Side-chain requirements of a minibinder against a Flavobacteriaceae NUDIX hydrolase

A protein surface made mostly of polar loops poses an awkward chemical problem. Its charged side chains and exposed backbone groups are already well served by water, and a binder must compensate for the water it displaces. The site considered here, on a NUDIX hydrolase from Flavobacteriaceae, was of this kind, with prolines and phenylalanines scattered among acidic and basic residues and a helix at one edge.

The target sequence, possibly one domain of the protein, was: MREEISVTTDAVVFYKSNSGISVLLIKRKNQPFKDSWALPGGFLEPEETLKKACERELKEETGLKIKNWTQIGVYDKVDRDPRKRIISIAFACLLTQRPIAKAADDAKEVSWEILPIRQDFSLAFDHQQIIEDAMLKLNIKNEISHT

The starting design was a helical minibinder of 93 residues: SSGLSEEELLKLFRRLMEESFREYLEELRKAEKENSLEGLKKAKDKFKAGMNRIAREMLKEIDSEELYEILNEFMKELNKEYARFVRRVRRRQ

All structures and effects on binding were computed, and none was measured. Each mutant was made from and compared with the parent sequence, meaning the best design found up to that point.

The first mutant, K41R/R56Q, altered helix 2 of the binder. K41 had hydrogen-bonded to target Q129. R56 had formed a salt bridge with target D79, hydrogen-bonded to the backbone of V78, D81 and K84, and rested against P82 and K84. The mutant was predicted to bind worse than the starting design. Q56 kept the bonds to V78 and D81 but lost the salt bridge and the hold on K84, while R41 only grazed target T147. Removing the charge beside D79 was a plausible cause, although the substitutions were not separated.

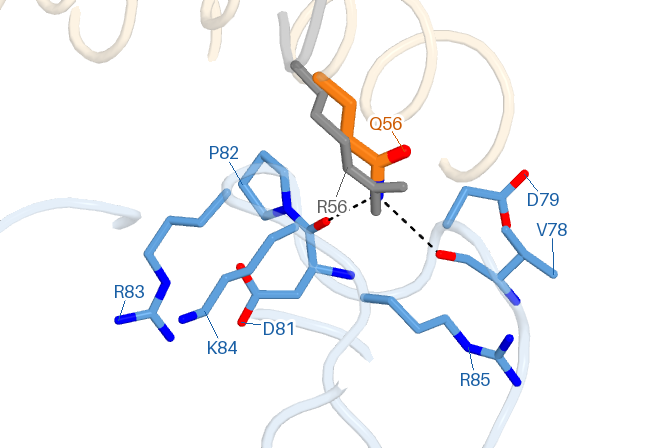
R56Q beside target V78, D79, D81 and K84, with the old side chain in gray, the new one in orange and target residues in blue. Throughout, dashed lines are the polar contacts of just the one model drawn; a bond that most other predictions lack is treated as absent in the text.

N52Y/A83Y introduced a tyrosine into each of helices 2 and 3. N52 had hydrogen-bonded to the backbone of target D79 and R80, and A83 had lain against target Q119 and D120. Computed binding went down. Y52 reached target F33 and the backbone of F125 but gave up the asparagine's hydrogen bonds, and Y83 touched only Q119. A broader contact may have been poor compensation for a small amide fitted to the loop, though either tyrosine could have been responsible.

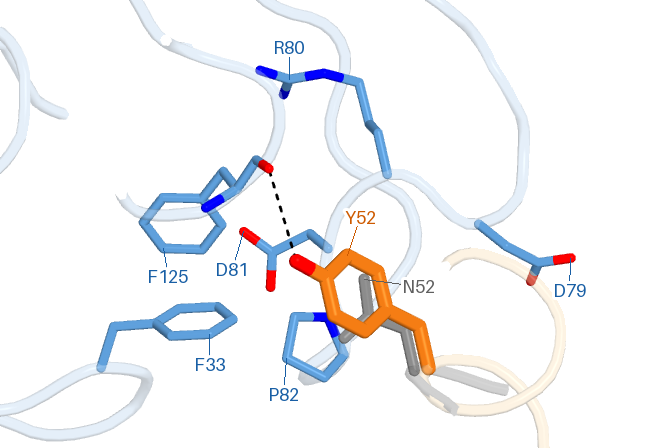
N52Y with target F33, F125 and the loop from D79 to P82.

In helix 3, N79H replaced an asparagine that only skimmed the target stretch from Q119 to S122. This mutant scored about level with the parent sequence and was not kept. The histidine settled against S122, a contact that apparently added little.

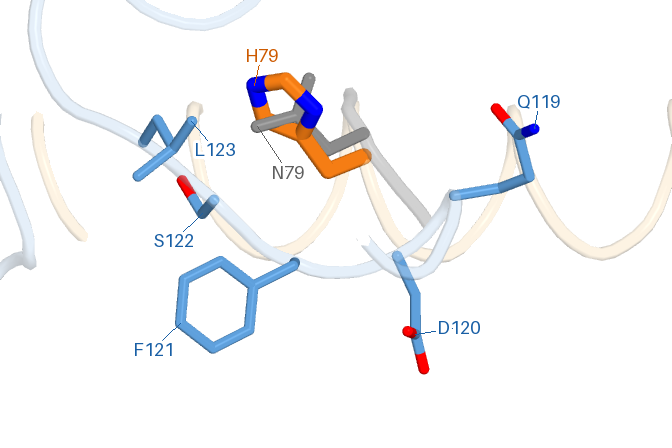
N79H beside target residues Q119 to L123.

K44F placed an aromatic ring on helix 2, where the lysine had made marginal contact with target Q119. The substitution was predicted to impair binding. F44 found no stable partner, and binder Y82 lost its contact with Q119. The change probably left a hydrophobic group exposed where a charged one had been comfortably solvated.

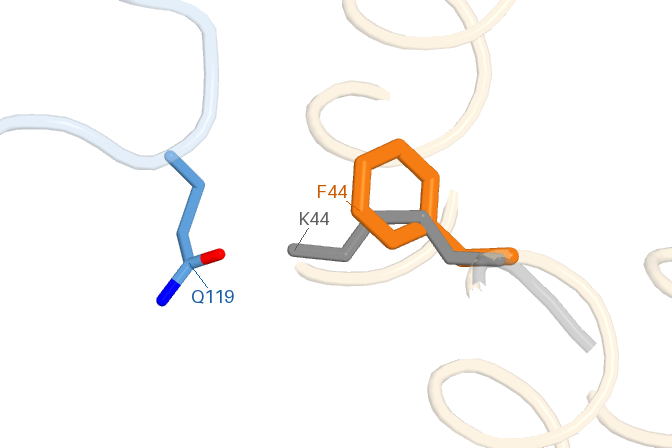
K44F near target Q119.

A49L enlarged a helix 2 alanine that had scarcely reached target D79. The mutant was predicted to bind better and became the parent sequence. The leucine lay against target K77 and D79, while in helix 3 binder L71 met target F33 and binder N72 hydrogen-bonded to Q31 and the F33 backbone. Charged residues also offer carbon surface, and the leucine probably covered some that alanine could not reach. The bond from N72 to Q31 was a weaker explanation, having appeared in all the earlier mutants too.

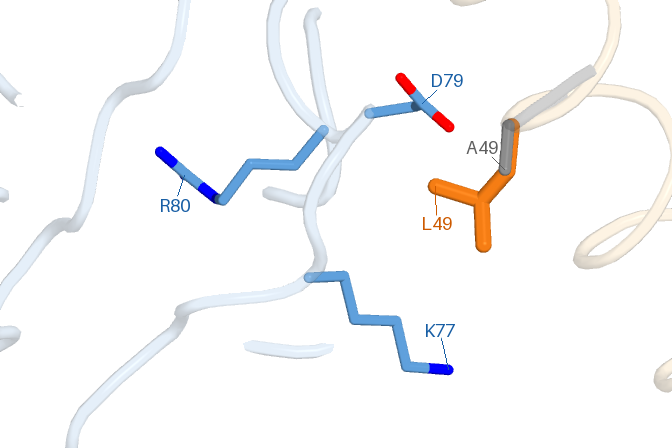
A49L with target K77, D79 and R80.

Y68F removed the hydroxyl from a helix 3 tyrosine that sat against target Q31, P32 and R83. Computed binding was essentially unchanged, and the tyrosine was retained. F68 preserved these contacts and added P82, suggesting that the ring mattered more than its hydroxyl.

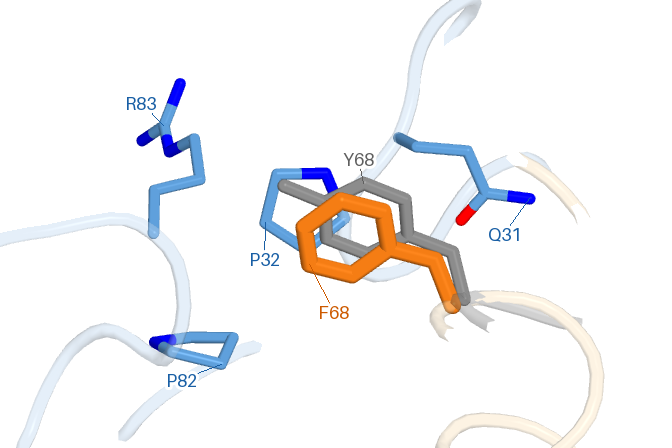
Y68F among target Q31, P32, P82 and R83.

One turn away, E65F replaced a glutamate that had touched and hydrogen-bonded to target Q31. The mutant scored below the parent sequence. The phenylalanine still touched Q31 but could not form the hydrogen bond, and binder L71 lost contact with target F33. This polar edge seemed poorly suited to a large hydrophobic group.

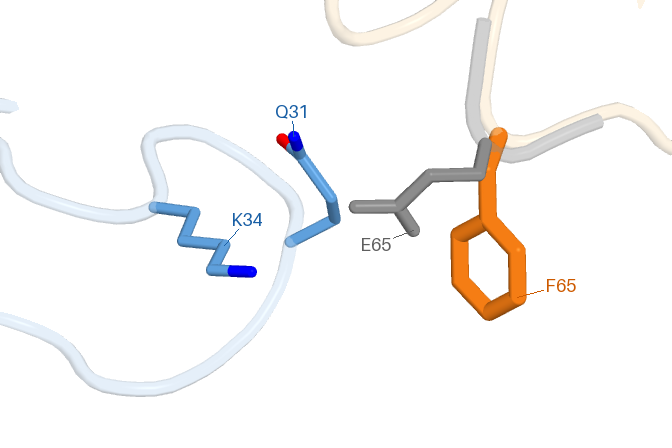
E65F near target Q31 and K34.

L49M/A83P changed both the leucine resting on target K77 and D79 and the alanine resting on target Q119 and D120. The pair was predicted to impair binding. M49 exchanged K77 for R80, whereas P83 kept the alanine's partners. Proline lacks the amide hydrogen that a helix needs and may have strained helix 3, but a cost from the methionine could not be excluded.

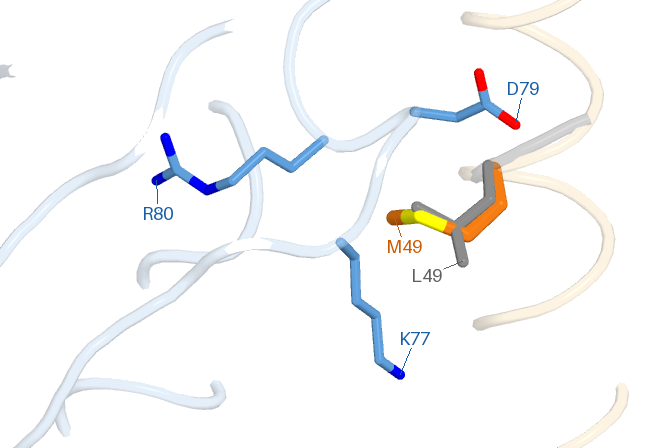
L49M with target K77, D79 and R80.

K41R/A55V returned to the lysine that hydrogen-bonded to target Q129 and also changed a helix 2 alanine lying just within reach of target P82. Computed binding went up, and both substitutions joined A49L in the parent sequence. R41 kept the bond to Q129 and added a salt bridge with E132 on the target helix. V55 fitted against P82, and binder K48, L59 and Y68 gained contacts with the target's L123 backbone, R83 and P82, respectively. Either the ion pair or fuller burial of the proline could have helped. Arginine had made no such bridge in K41R/R56Q, so its contribution probably depended on the surrounding interface.

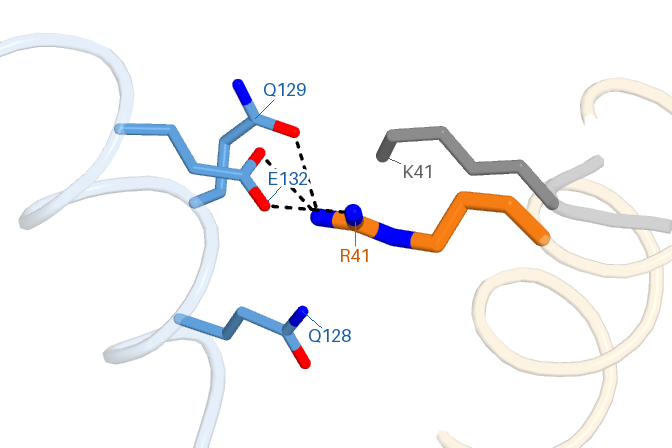
K41R beside target Q128, Q129 and E132.

R41A/R53E replaced two arginines of helix 2, the first engaged with target Q129 and E132 and the second salt-bridged to target D79. The mutant was predicted to bind far worse. No reliable arrangement of the complex emerged, so new contacts could not be assigned. Losing both salt bridges while placing a carboxylate near D79 would be expected to disrupt the charge match, though the share of each substitution remained unknown.

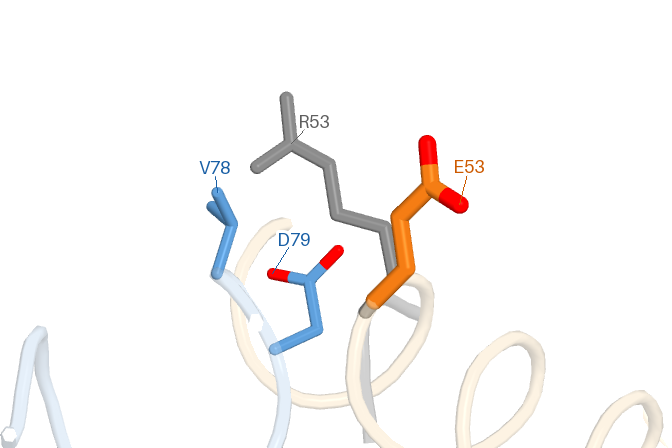
R53E with target V78 and D79.

L59K put a charge on a helix 2 position where leucine had leaned on target R83. Predicted binding hardly moved, and the parent sequence stood. The lysine also lay along R83, its methylene groups presumably standing in for the leucine.

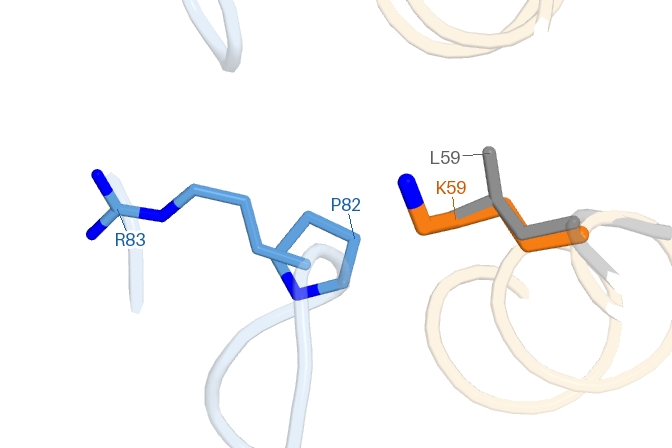
L59K beside target P82 and R83.

E65R/N72L altered two polar residues of helix 3. In this parent sequence E65 simply touched target Q31, while N72 hydrogen-bonded to Q31 and the backbone of F33. Computed binding went down sharply. R65 came close to the like charge of target K34, and L72 contacted F33 without the former hydrogen bonds. Repulsion and the loss of polar partners probably both contributed.

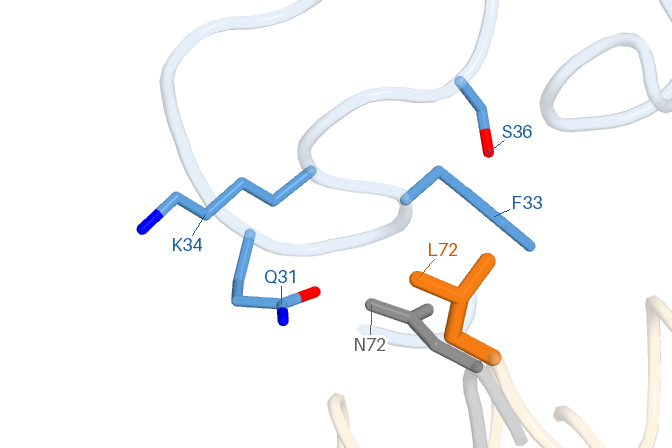
N72L with target Q31, F33, K34 and S36.

In R56N/L71M, the arginine being replaced had bridged target E3 and D79, bonded to the V78 backbone and touched P82 and K84, and the leucine had contacted target F33 and P82. The mutant scored below the parent sequence. N56 found backbone hydrogen bonds at P82 and R83 but formed no salt bridges, M71 moved from P82 to P32, and binder L59 and Y68 lost contact with R83. As with glutamine earlier, a neutral amide seemed an incomplete replacement for R56, although neither was tested alone.

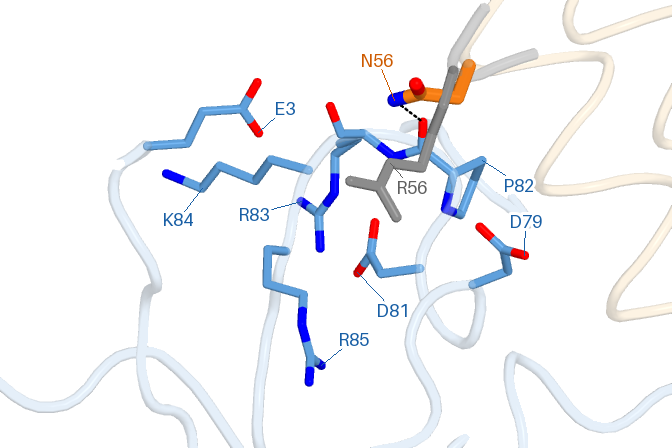
R56N with target E3, D79 and residues D81 to R85.

N79Q lengthened a helix 3 amide that by now touched and hydrogen-bonded to target S122. The substitution was predicted to leave binding much as it was and was not carried forward. Q79 bonded to the backbone of target Q119 instead and lay against D120 and S122, apparently an even exchange.

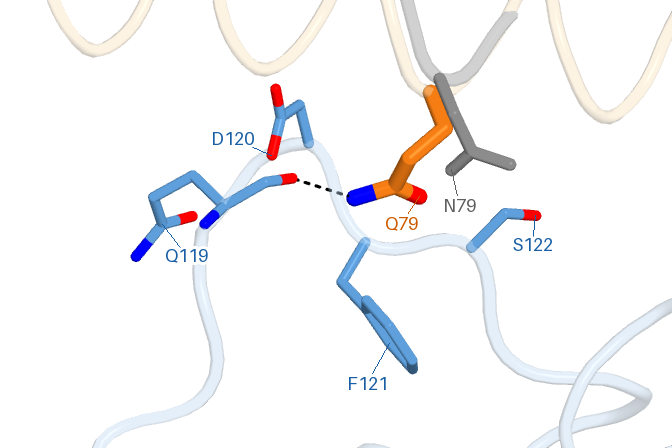
N79Q beside target residues Q119 to S122.

L71Y/N72E changed adjacent residues of helix 3, the leucine contacting target F33 and P82 and the asparagine bonded to target Q31 and the F33 backbone. This mutant scored far below the parent sequence. Y71 lost F33, E72 lost the bond to Q31, and the binder shifted on the target, with R41 parting from Q129 and E132. Added bulk or charge at this point may have displaced the helices enough to break distant contacts.

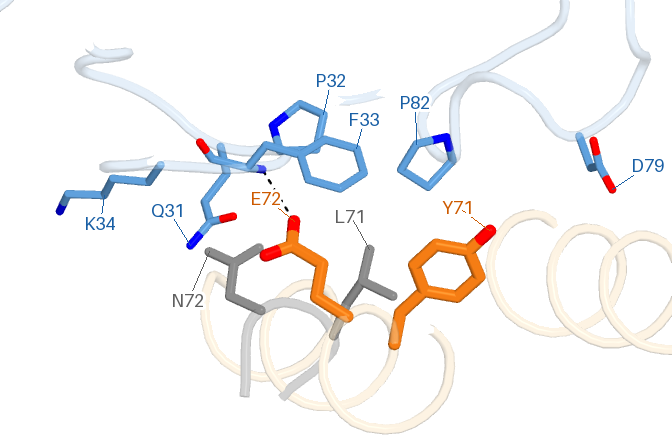
L71Y/N72E with target residues Q31 to K34, D79 and P82.

M51A/L59K shortened a helix 2 methionine that had no persistent target contact and again replaced the leucine beside target R83. Computed binding stayed about the same, and neither substitution was kept. A51 likewise had no steady partner, and K59 hydrogen-bonded to the R83 backbone. Since L59K alone had been neutral, the methionine appeared to contribute little.

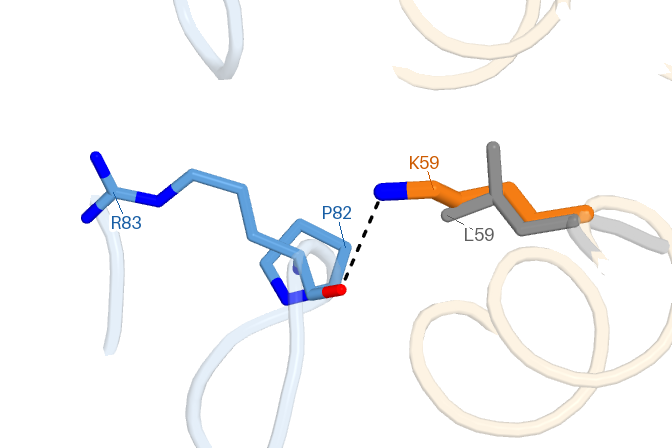
L59K, from M51A/L59K, beside target P82 and R83.

R41Y/R56V exchanged the arginine paired with target E132 and the one paired with target E3 and D79 for uncharged residues. The combination was predicted to impair binding severely. The binder could not be placed on the target with any certainty, leaving no contacts to interpret. A likely reason was the simultaneous removal of charged anchors at well-separated points on helix 2.

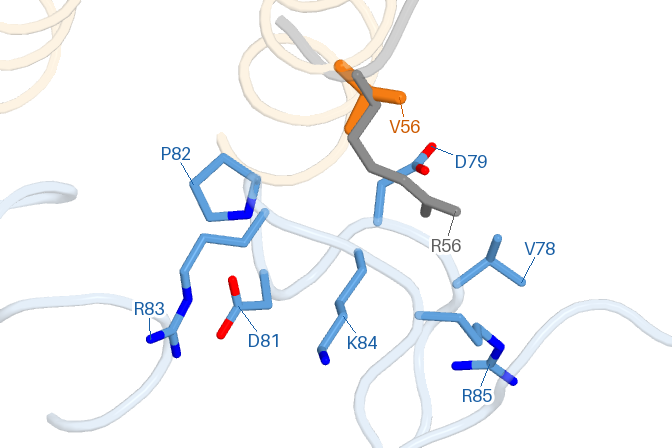
R56V with target V78, D79 and residues D81 to R85.

L16K changed a helix 1 leucine that had no regular contact with the target. The mutant scored on a par with the parent sequence and was not adopted. The lysine found no partner either, consistent with a position away from the interface.

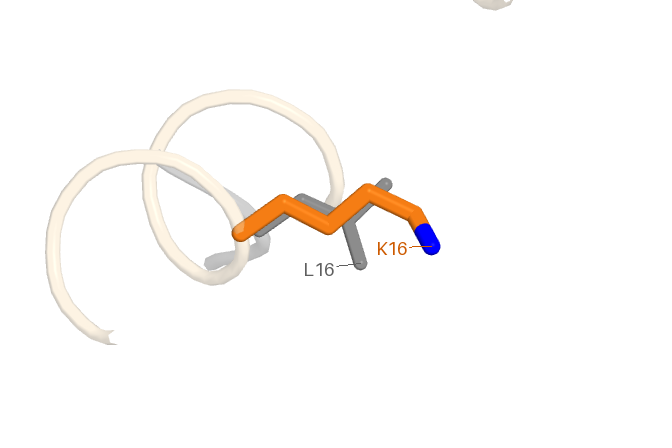
L16K, with no target residue near enough to be drawn.

The best design overall was therefore K41R/A49L/A55V, which had a confidently modelled interface and was predicted to bind better than the starting design. Its sequence was: SSGLSEEELLKLFRRLMEESFREYLEELRKAEKENSLEGLRKAKDKFKLGMNRIVREMLKEIDSEELYEILNEFMKELNKEYARFVRRVRRRQ

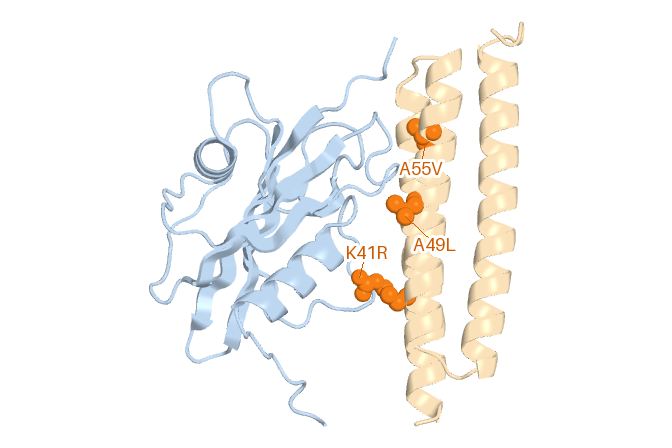
The final complex, with the target in pale blue, the binder in pale orange and the side chains that differ from the start as orange spheres.

Taken together, the predictions favored a binder whose helix 2 presented positive charge to the target's acidic residues, with R41 facing E132, R53 facing D79, and R56 reaching E3 and D79. Binder K48, N52 and R56 also supplied hydrogen bonds to exposed loop backbone. Around these polar anchors, the favored side chains were moderately sized and aliphatic, namely leucine at 49 against target K77 and D79 and valine at 55 against target P82. Of the retained substitutions, only A49L was tested alone, and the roles of the arginines were inferred from double mutants.

On helix 3, the predictions favored an aromatic ring at 68, leucine at 71 against target F33 and P82, and glutamate at 65 and asparagine at 72 facing target Q31. Binder positions 16, 51, 59 and 79 tolerated the replacements tried. The changes to avoid, on this computed evidence, were removing or reversing the arginine charges, bringing a positive charge near target K34, placing proline within helix 3, and introducing aromatic bulk where a residue had made specific hydrogen bonds, already fitted the surface, or had little to touch.